# Mutating a minibinder against a Rhizobium GFA family protein

The target was a GFA family protein from Rhizobium.

Target sequence: MRDTAVNLHPAVGVQATGRLGGVVLRCYCADQPVEMEVSEPVSHNHLCGCSKCWKPQGASFAQIAVAPAGSVREHANASKLECVDADQKIQRYRCKACRTHMVGRVRDRDHHFYGLDFVHPELAANGEQPVIEFAAFVSSLMETGMSPSLTSGIRTRLKEAGIPAYDAFSPELMDIIAWHKVKIQNARQEAAA

Starting binder sequence: EFFFKIKDGDDVDILAYYPEYGLAYLLSPRSFVRIKDLDAFLAEYGEDDVTRASSRELEDVFF

Computed backbone of the complex, before any changes:
């Protein structure tokens, strides 16, 4: 099987146009879609091969960008939202009708991602697309039953698209997470003193 | 990249190593730190204390 049969994500090859500040995200319902407003620009937009990430139909990867908690708010038809991962580390909210995931939130104050929300930029109603900075958790696709030859083809196609591939996050993001963790720990120590 | 489980008594941490960049990170439920000197860090552990980690075990740190 050649790598042309494997779809990475619909956003691959789409020219970057912005960072979603002031943008509405919309689920795929034809009627009364759930809408979420992103009030601030997103950061760290990437593809993710993690087994738990929502992937649009036919895609091998999710596309995920990071927003500060509180900057992603319900805008319309929020009664259609349901939480599907209440007992997991990231709480994922989706439209219960079309099952499109709208936002991931982190409730656990001890988690490395506390204070952050996660969104899928392909849902932007205005078609805005952030830069795809890297692909993460690429090796996780092998653990979901994808053959090693298909995984190797995926790395080649990511390289051809100019998207650096990692089996975790990029080193730059790993450093940012480490720094974010220090900031949270310092704030908690100061509050307890 | 290479991912390892680091056994430290009853605790198991994940070591994420990026050889192309010379960078390493120690990951646990409570800490997330960049390792300054990987050779010095690994010197504290025997071969039985360091084993390969799966992608699933790495995912469990985050997700």
């Amino acid at each position: 099987m050649r790598d042309t049969a494997v779809n990475l994500h619909p956003a691959v090859g789409v020219q970057a146009t912005g960072r979603l500040g002031g943008v509405v995200l919309r689920c795929y319902c034809a009627d009364q879609p759930v809408e979420m407003e992103v009030s601030e620009p997103v950061s760290h937009n990437h593809l993710c091969g993690c087994s738990k990430c929502w992937k649009p139909q036919g895609a091998s990867f999710a596309q995920i960008a990071v927003a500060p908690a509180g900057s992603v708010r319900e805008h319309a038809n929020a009664s259609k939202l349901e939480c599907v991962d209440a007992d997991q580390k990231i709480q994922r909210y989706r439209c219960k009708a079309c099952r499109t995931h709208m936002v991931g939130r982190v409730r656990d104050r001890d988690h490395h991602f506390y204070g952050l929300d996660f969104v899928h930029p392909e849902l932007a109603a205005n078609g805005e697309q952030p830069v795809i900075e890297f692909a993460a958790f690429v090796s996780s696709l092998m653990e979901t039953g994808m053959s090693p030859s298909l995984t190797s083809g995926i790395r080649t196609r990511l390289k051809e698209a100019g998207i650096p591939a990692y089996d975790a996050f990029s080193p730059e993001l790993m450093d940012i997470i480490a720094w974010h963790k220090v900031k949270i720990q310092n704030a908690r120590q100061e509050a307890a003193a | 990249e290479f991912f390892f489980k680091i056994k430290d008594g009853d605790d198991v941490d994940i070591l994420a190593y990026y050889p192309e960049y010379g960078l390493a990170y120690l990951l646990s439920p409570r800490s997330f730190v960049r390792i300054k000197d990987l050779d010095a860090f690994l010197a504290e552990y025997g071969e039985d204390d360091v084993t390969r980690a799966s992608s699933r075990e790495l995912e469990d740190v985050f997700f």

All structures and binding outcomes described here were predicted by computation, and none was measured.

## Variant 1: Y25K

With Y25K, the binder was predicted to bind far more weakly than the starting design. On the binder's third strand, Y25 had packed against target M174 and D175 and formed hydrogen bonds with D175 and the backbone of P171. The lysine variant could not be placed reliably on the target. Although lysine could in principle pair with D175, its flexible chain was probably a poor substitute for a ring that both covered methionine and positioned a hydroxyl.

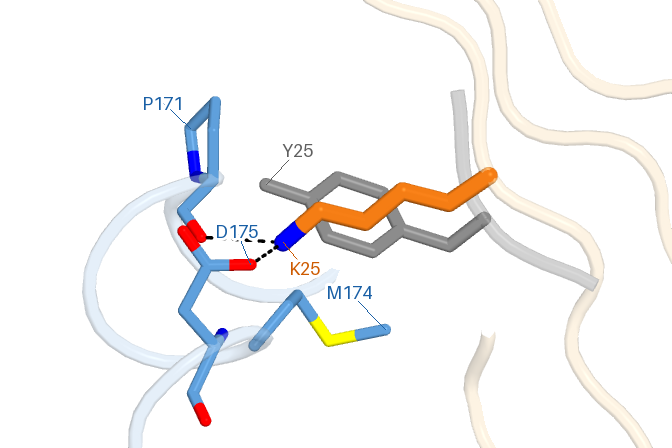
Y25K beside target P171, M174 and D175, with the old side chain in gray, the new one in orange and target residues in blue. Dashes in these pictures mark polar contacts in a single prediction; the text follows the consensus of the predictions, so the two can differ.

## Variant 2: S31Q

S31Q left predicted binding essentially unchanged. The serine, on the binder's fourth strand, only grazed target H112 and K181, and glutamine grazed H112 alone. The longer polar side chain apparently found nothing useful to reach, so the starting design remained the incumbent, the best design so far.

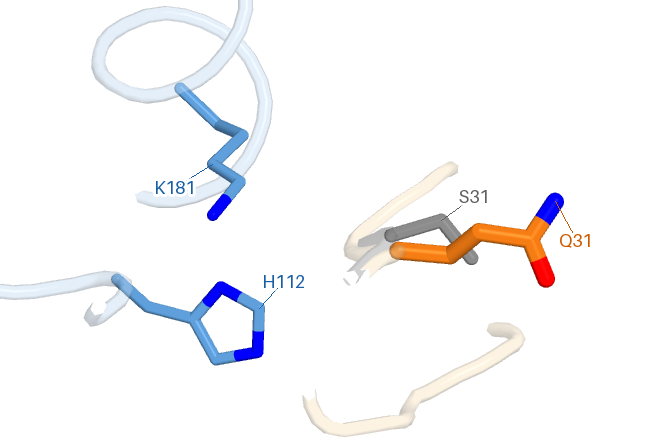
S31Q with target H112 and K181.

## Variant 3: E1T

The predicted effect of E1T was negative. At the binder's N-terminus, E1 had packed on target Y166 and hydrogen-bonded to the backbone of D167, despite lying near that residue's negative charge. Threonine lost both interactions and simply rested against D167, while binder L23 gained contact with target P171. Removing the charge repulsion apparently did not make up for what the shorter side chain gave away.

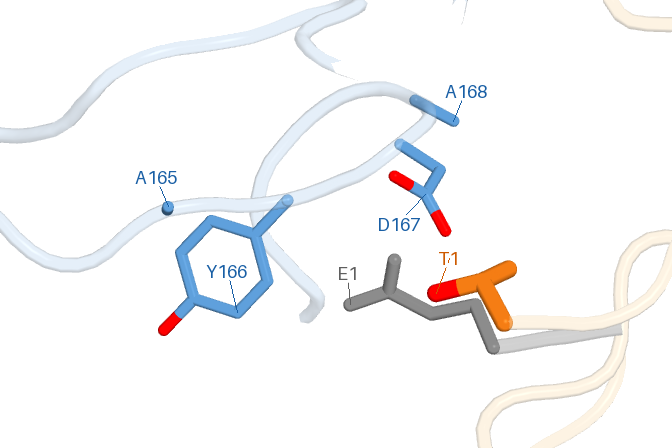
E1T with target A165, Y166, D167 and A168.

## Variant 4: S55V

Predicted binding held steady with S55V. In the binder's second helix, S55 had hydrogen-bonded to target S139 and E143 and packed against S140 and E143. Valine, which has no hydroxyl, kept only the packing on S140. Those hydrogen bonds may have been worth little, as often happens when water can satisfy the same groups. The incumbent stayed in place.

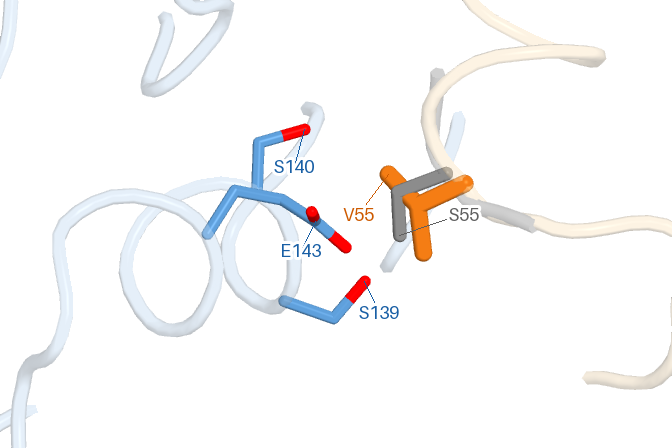
S55V with target S139, S140 and E143.

## Variant 5: F62L

The F62L variant was predicted to bind more tightly and became the incumbent. Near the end of the binder's second helix, F62 had packed against target F113, F137 and F169. Leucine gave up that packing but retained the backbone hydrogen bond to target H111.

The neighboring binder residue, F63, took over the contacts with F113 and F169 while losing its backbone hydrogen bond to target K52. Binder R30 also gained packing on target D110. The smaller leucine plausibly let the terminal phenylalanine settle into the aromatic cluster, a reminder that a mutation can act through its neighbors.

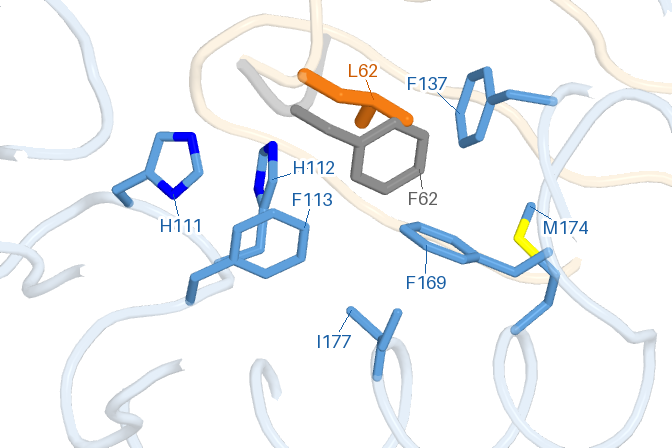
F62L with target H111, H112, F113, F137, F169, M174 and I177.

## Variant 6: L23R

Adding L23R to the F62L incumbent had a neutral predicted effect. Leucine, on the binder's third strand, had made only marginal contact with target P171. Arginine packed on that proline, hydrogen-bonded to its backbone and formed a salt bridge with target D175, against which binder R34 now packed too. The cost of ordering and desolvating a long charged side chain may have cancelled these gains, and the mutation was not kept.

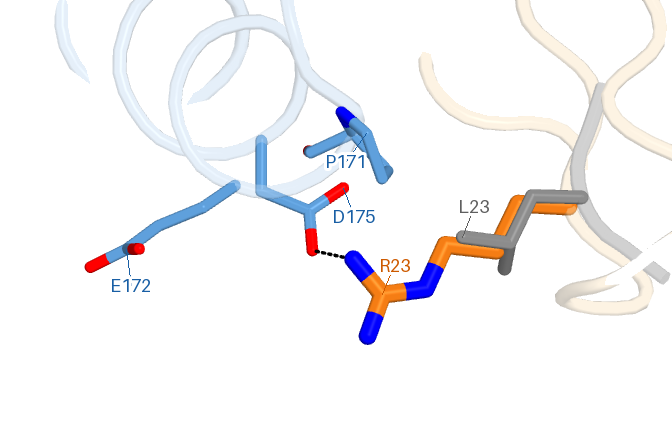
L23R with target P171, E172 and D175.

## Variant 7: Y18I

Y18I had a strongly negative predicted effect. From the binder's second strand, Y18 had hydrogen-bonded to the backbone of target F169 and packed on P171 and M174. Isoleucine retained only the P171 contact. Elsewhere, binder E1 gained a hydrogen bond to the backbone of target A168, and binder L23 packed on P171, but these did not compensate. Hydrophobicity alone seemed insufficient here without tyrosine's reach and hydroxyl.

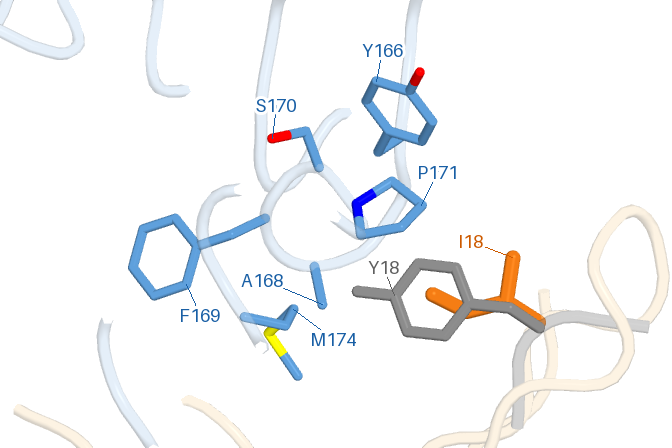
Y18I with target Y166, A168, F169, S170, P171 and M174.

## Variant 8: F32R

Predicted binding became much weaker with F32R. On the binder's fourth strand, F32 had lain against target H112, M174, I177 and A178, a largely nonpolar surface. No dependable pose emerged for the arginine variant. A likely reason was that it exchanged a well-fitted ring for a charge with no acidic partner among those residues.

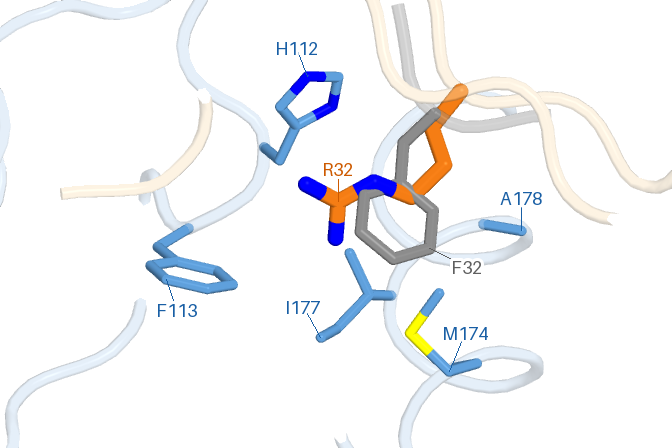
F32R with target H112, F113, M174, I177 and A178.

## Variant 9: S55G

The S55G variant was predicted to bind about as tightly as the incumbent and was set aside. Glycine kept the backbone hydrogen bond to target E143 but lost serine's side-chain bonds to S139 and E143 and its packing on S140. Together with the valine result, this suggested that the hydroxyl was dispensable.

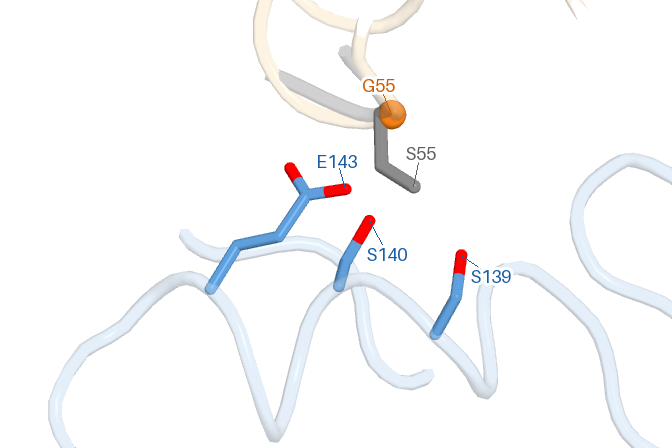
S55G with target S139, S140 and E143.

## Variant 10: R56L

R56L made no appreciable difference to predicted binding. In the binder's second helix, R56 had engaged target E143 through a backbone hydrogen bond, with no salt bridge. Leucine preserved that bond and added packing against E143. A nonpolar touch on a charged residue probably offered little, and the incumbent was retained.

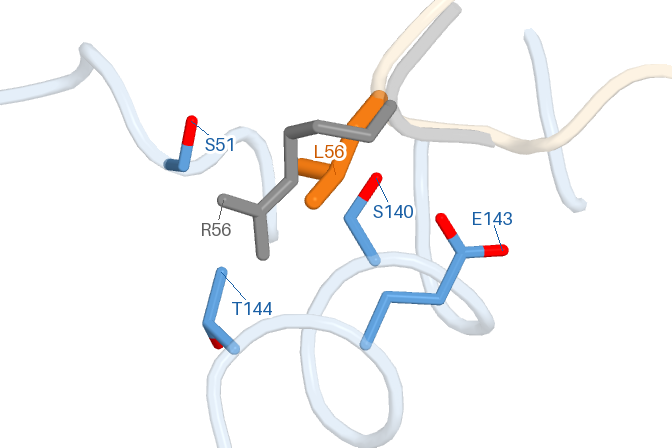
R56L with target S51, S140, E143 and T144.

## Variant 11: E1K

For E1K, the predicted effect was positive. The terminal glutamate had packed on target Y166 and D167 and hydrogen-bonded to the D167 backbone, with the two acidic side chains close together. Lysine packed on target S139 and D167, formed a salt bridge with E143 and bonded to D167 through its own backbone.

Whereas threonine had only removed the repulsion, lysine also supplied an attraction, which likely explained its advantage in this acidic region. E1K+F62L became the incumbent.

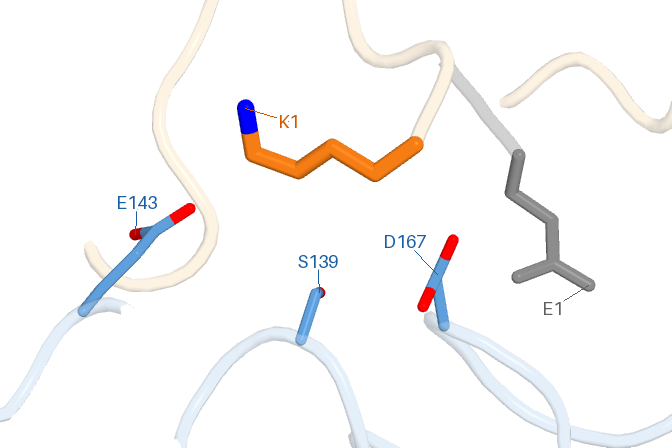
E1K with target S139, E143 and D167, with the old binder laid onto the new pose.

## Variant 12: P29D

The P29D variant was predicted to bind far more weakly. P29, in the loop between the binder's third and fourth strands, had only brushed target H111 and H112, yet with aspartate the binder's placement became uncertain. Such light contacts did not explain the loss. Proline may have held the loop in shape, or the new charge may have been unwelcome near target D108 and D110.

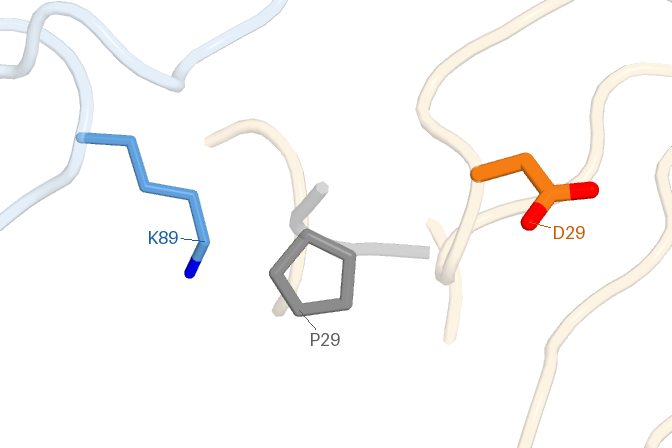
P29D with target K89, with the variant laid onto the earlier design's pose.

## Variant 13: K1M

K1M weakened predicted binding relative to the incumbent. Methionine packed on target D167 and A168 but lost lysine's salt bridge with E143, its hydrogen bond to D167 and its contact with S139. Binder Y21 also stopped packing on target Y166, while binder R56 gained a backbone hydrogen bond to E143. Since methionine is about as long as lysine, the comparison pointed to charge as the useful property.

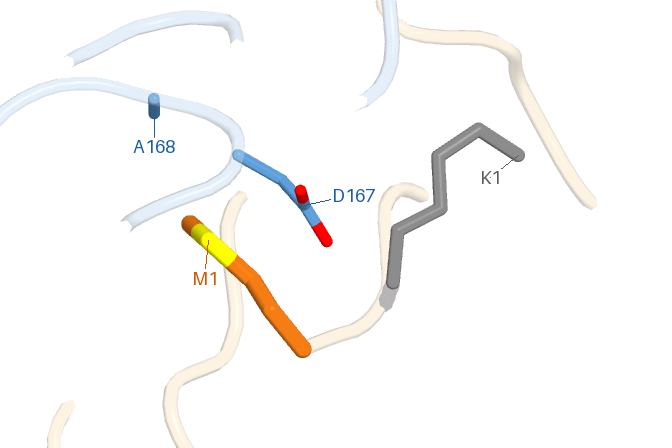
K1M with target D167 and A168, with the old binder laid onto the new pose.

## Variant 14: S55L

The predicted effect of S55L was sharply negative. Leucine kept the backbone hydrogen bond to target E143 but traded serine's side-chain bonds and S140 contact for packing on S139 and D167. Around it, binder K1 lost its packing on target S139, binder Y21 on target Y166, and binder E59 on target S51, although binder R56 gained a backbone bond to E143.

Because valine and glycine had been tolerated, crowding was a likelier cause than the missing hydroxyl. Leucine appeared to intrude on the site occupied by K1, which those earlier variants had not carried.

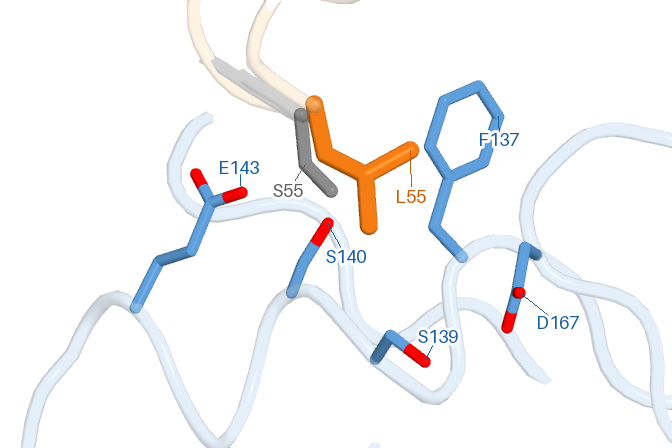
S55L with target F137, S139, S140, E143 and D167.

## Variant 15: L23R

On the E1K+F62L incumbent, L23R again produced no meaningful change in predicted binding. Arginine replaced leucine's faint contact with target P171 with packing, a hydrogen bond to the P171 backbone and a salt bridge to D175, and binder R34 again packed on D175. With binder Y25 and R34 already engaging that aspartate, another partner may have been redundant. Leucine was kept.

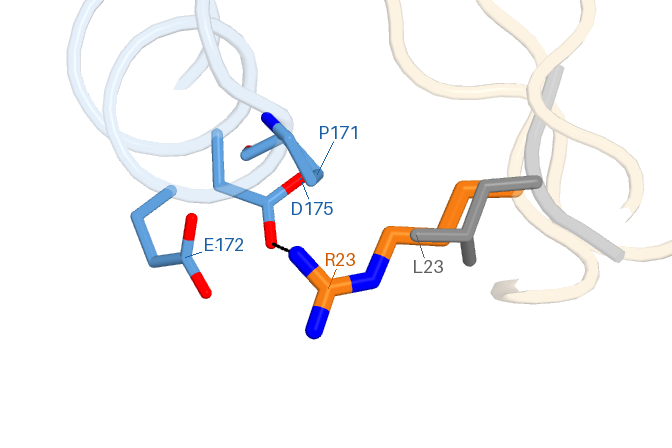
L23R with target P171, E172 and D175.

## The final design

The best design was E1K+F62L. It was predicted to bind far more tightly than the starting binder, and its interface was modelled with confidence.

Final binder sequence: KFFFKIKDGDDVDILAYYPEYGLAYLLSPRSFVRIKDLDAFLAEYGEDDVTRASSRELEDVLF

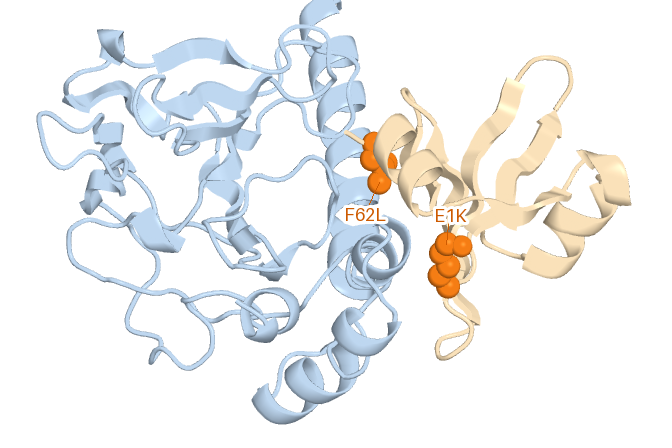
The whole final complex, with the target in pale blue, the binder in pale orange and the side chains that differ from the start as orange spheres.

## What the predictions favored for this target

The predictions favored aromatic side chains around target M174: tyrosines at binder positions 18 and 25, combining packing with hydrogen bonds, and phenylalanine at 32 on the nonpolar surface. They also favored leucine at binder position 62, which apparently made room for binder F63 against target F113, F137 and F169, and lysine at position 1, near target E143 and D167. Binder E59 and R34 held polar contacts with target S51 and D175, respectively, but were never mutated.

Binder positions 23, 31 and 56 tolerated the replacements tried without benefit, and position 55 accepted serine, valine or glycine. The predictions argued against a positive charge at binder position 25 or 32, isoleucine at 18, aspartate in place of P29, a side chain as large as leucine at 55, and an acidic or neutral residue at 1.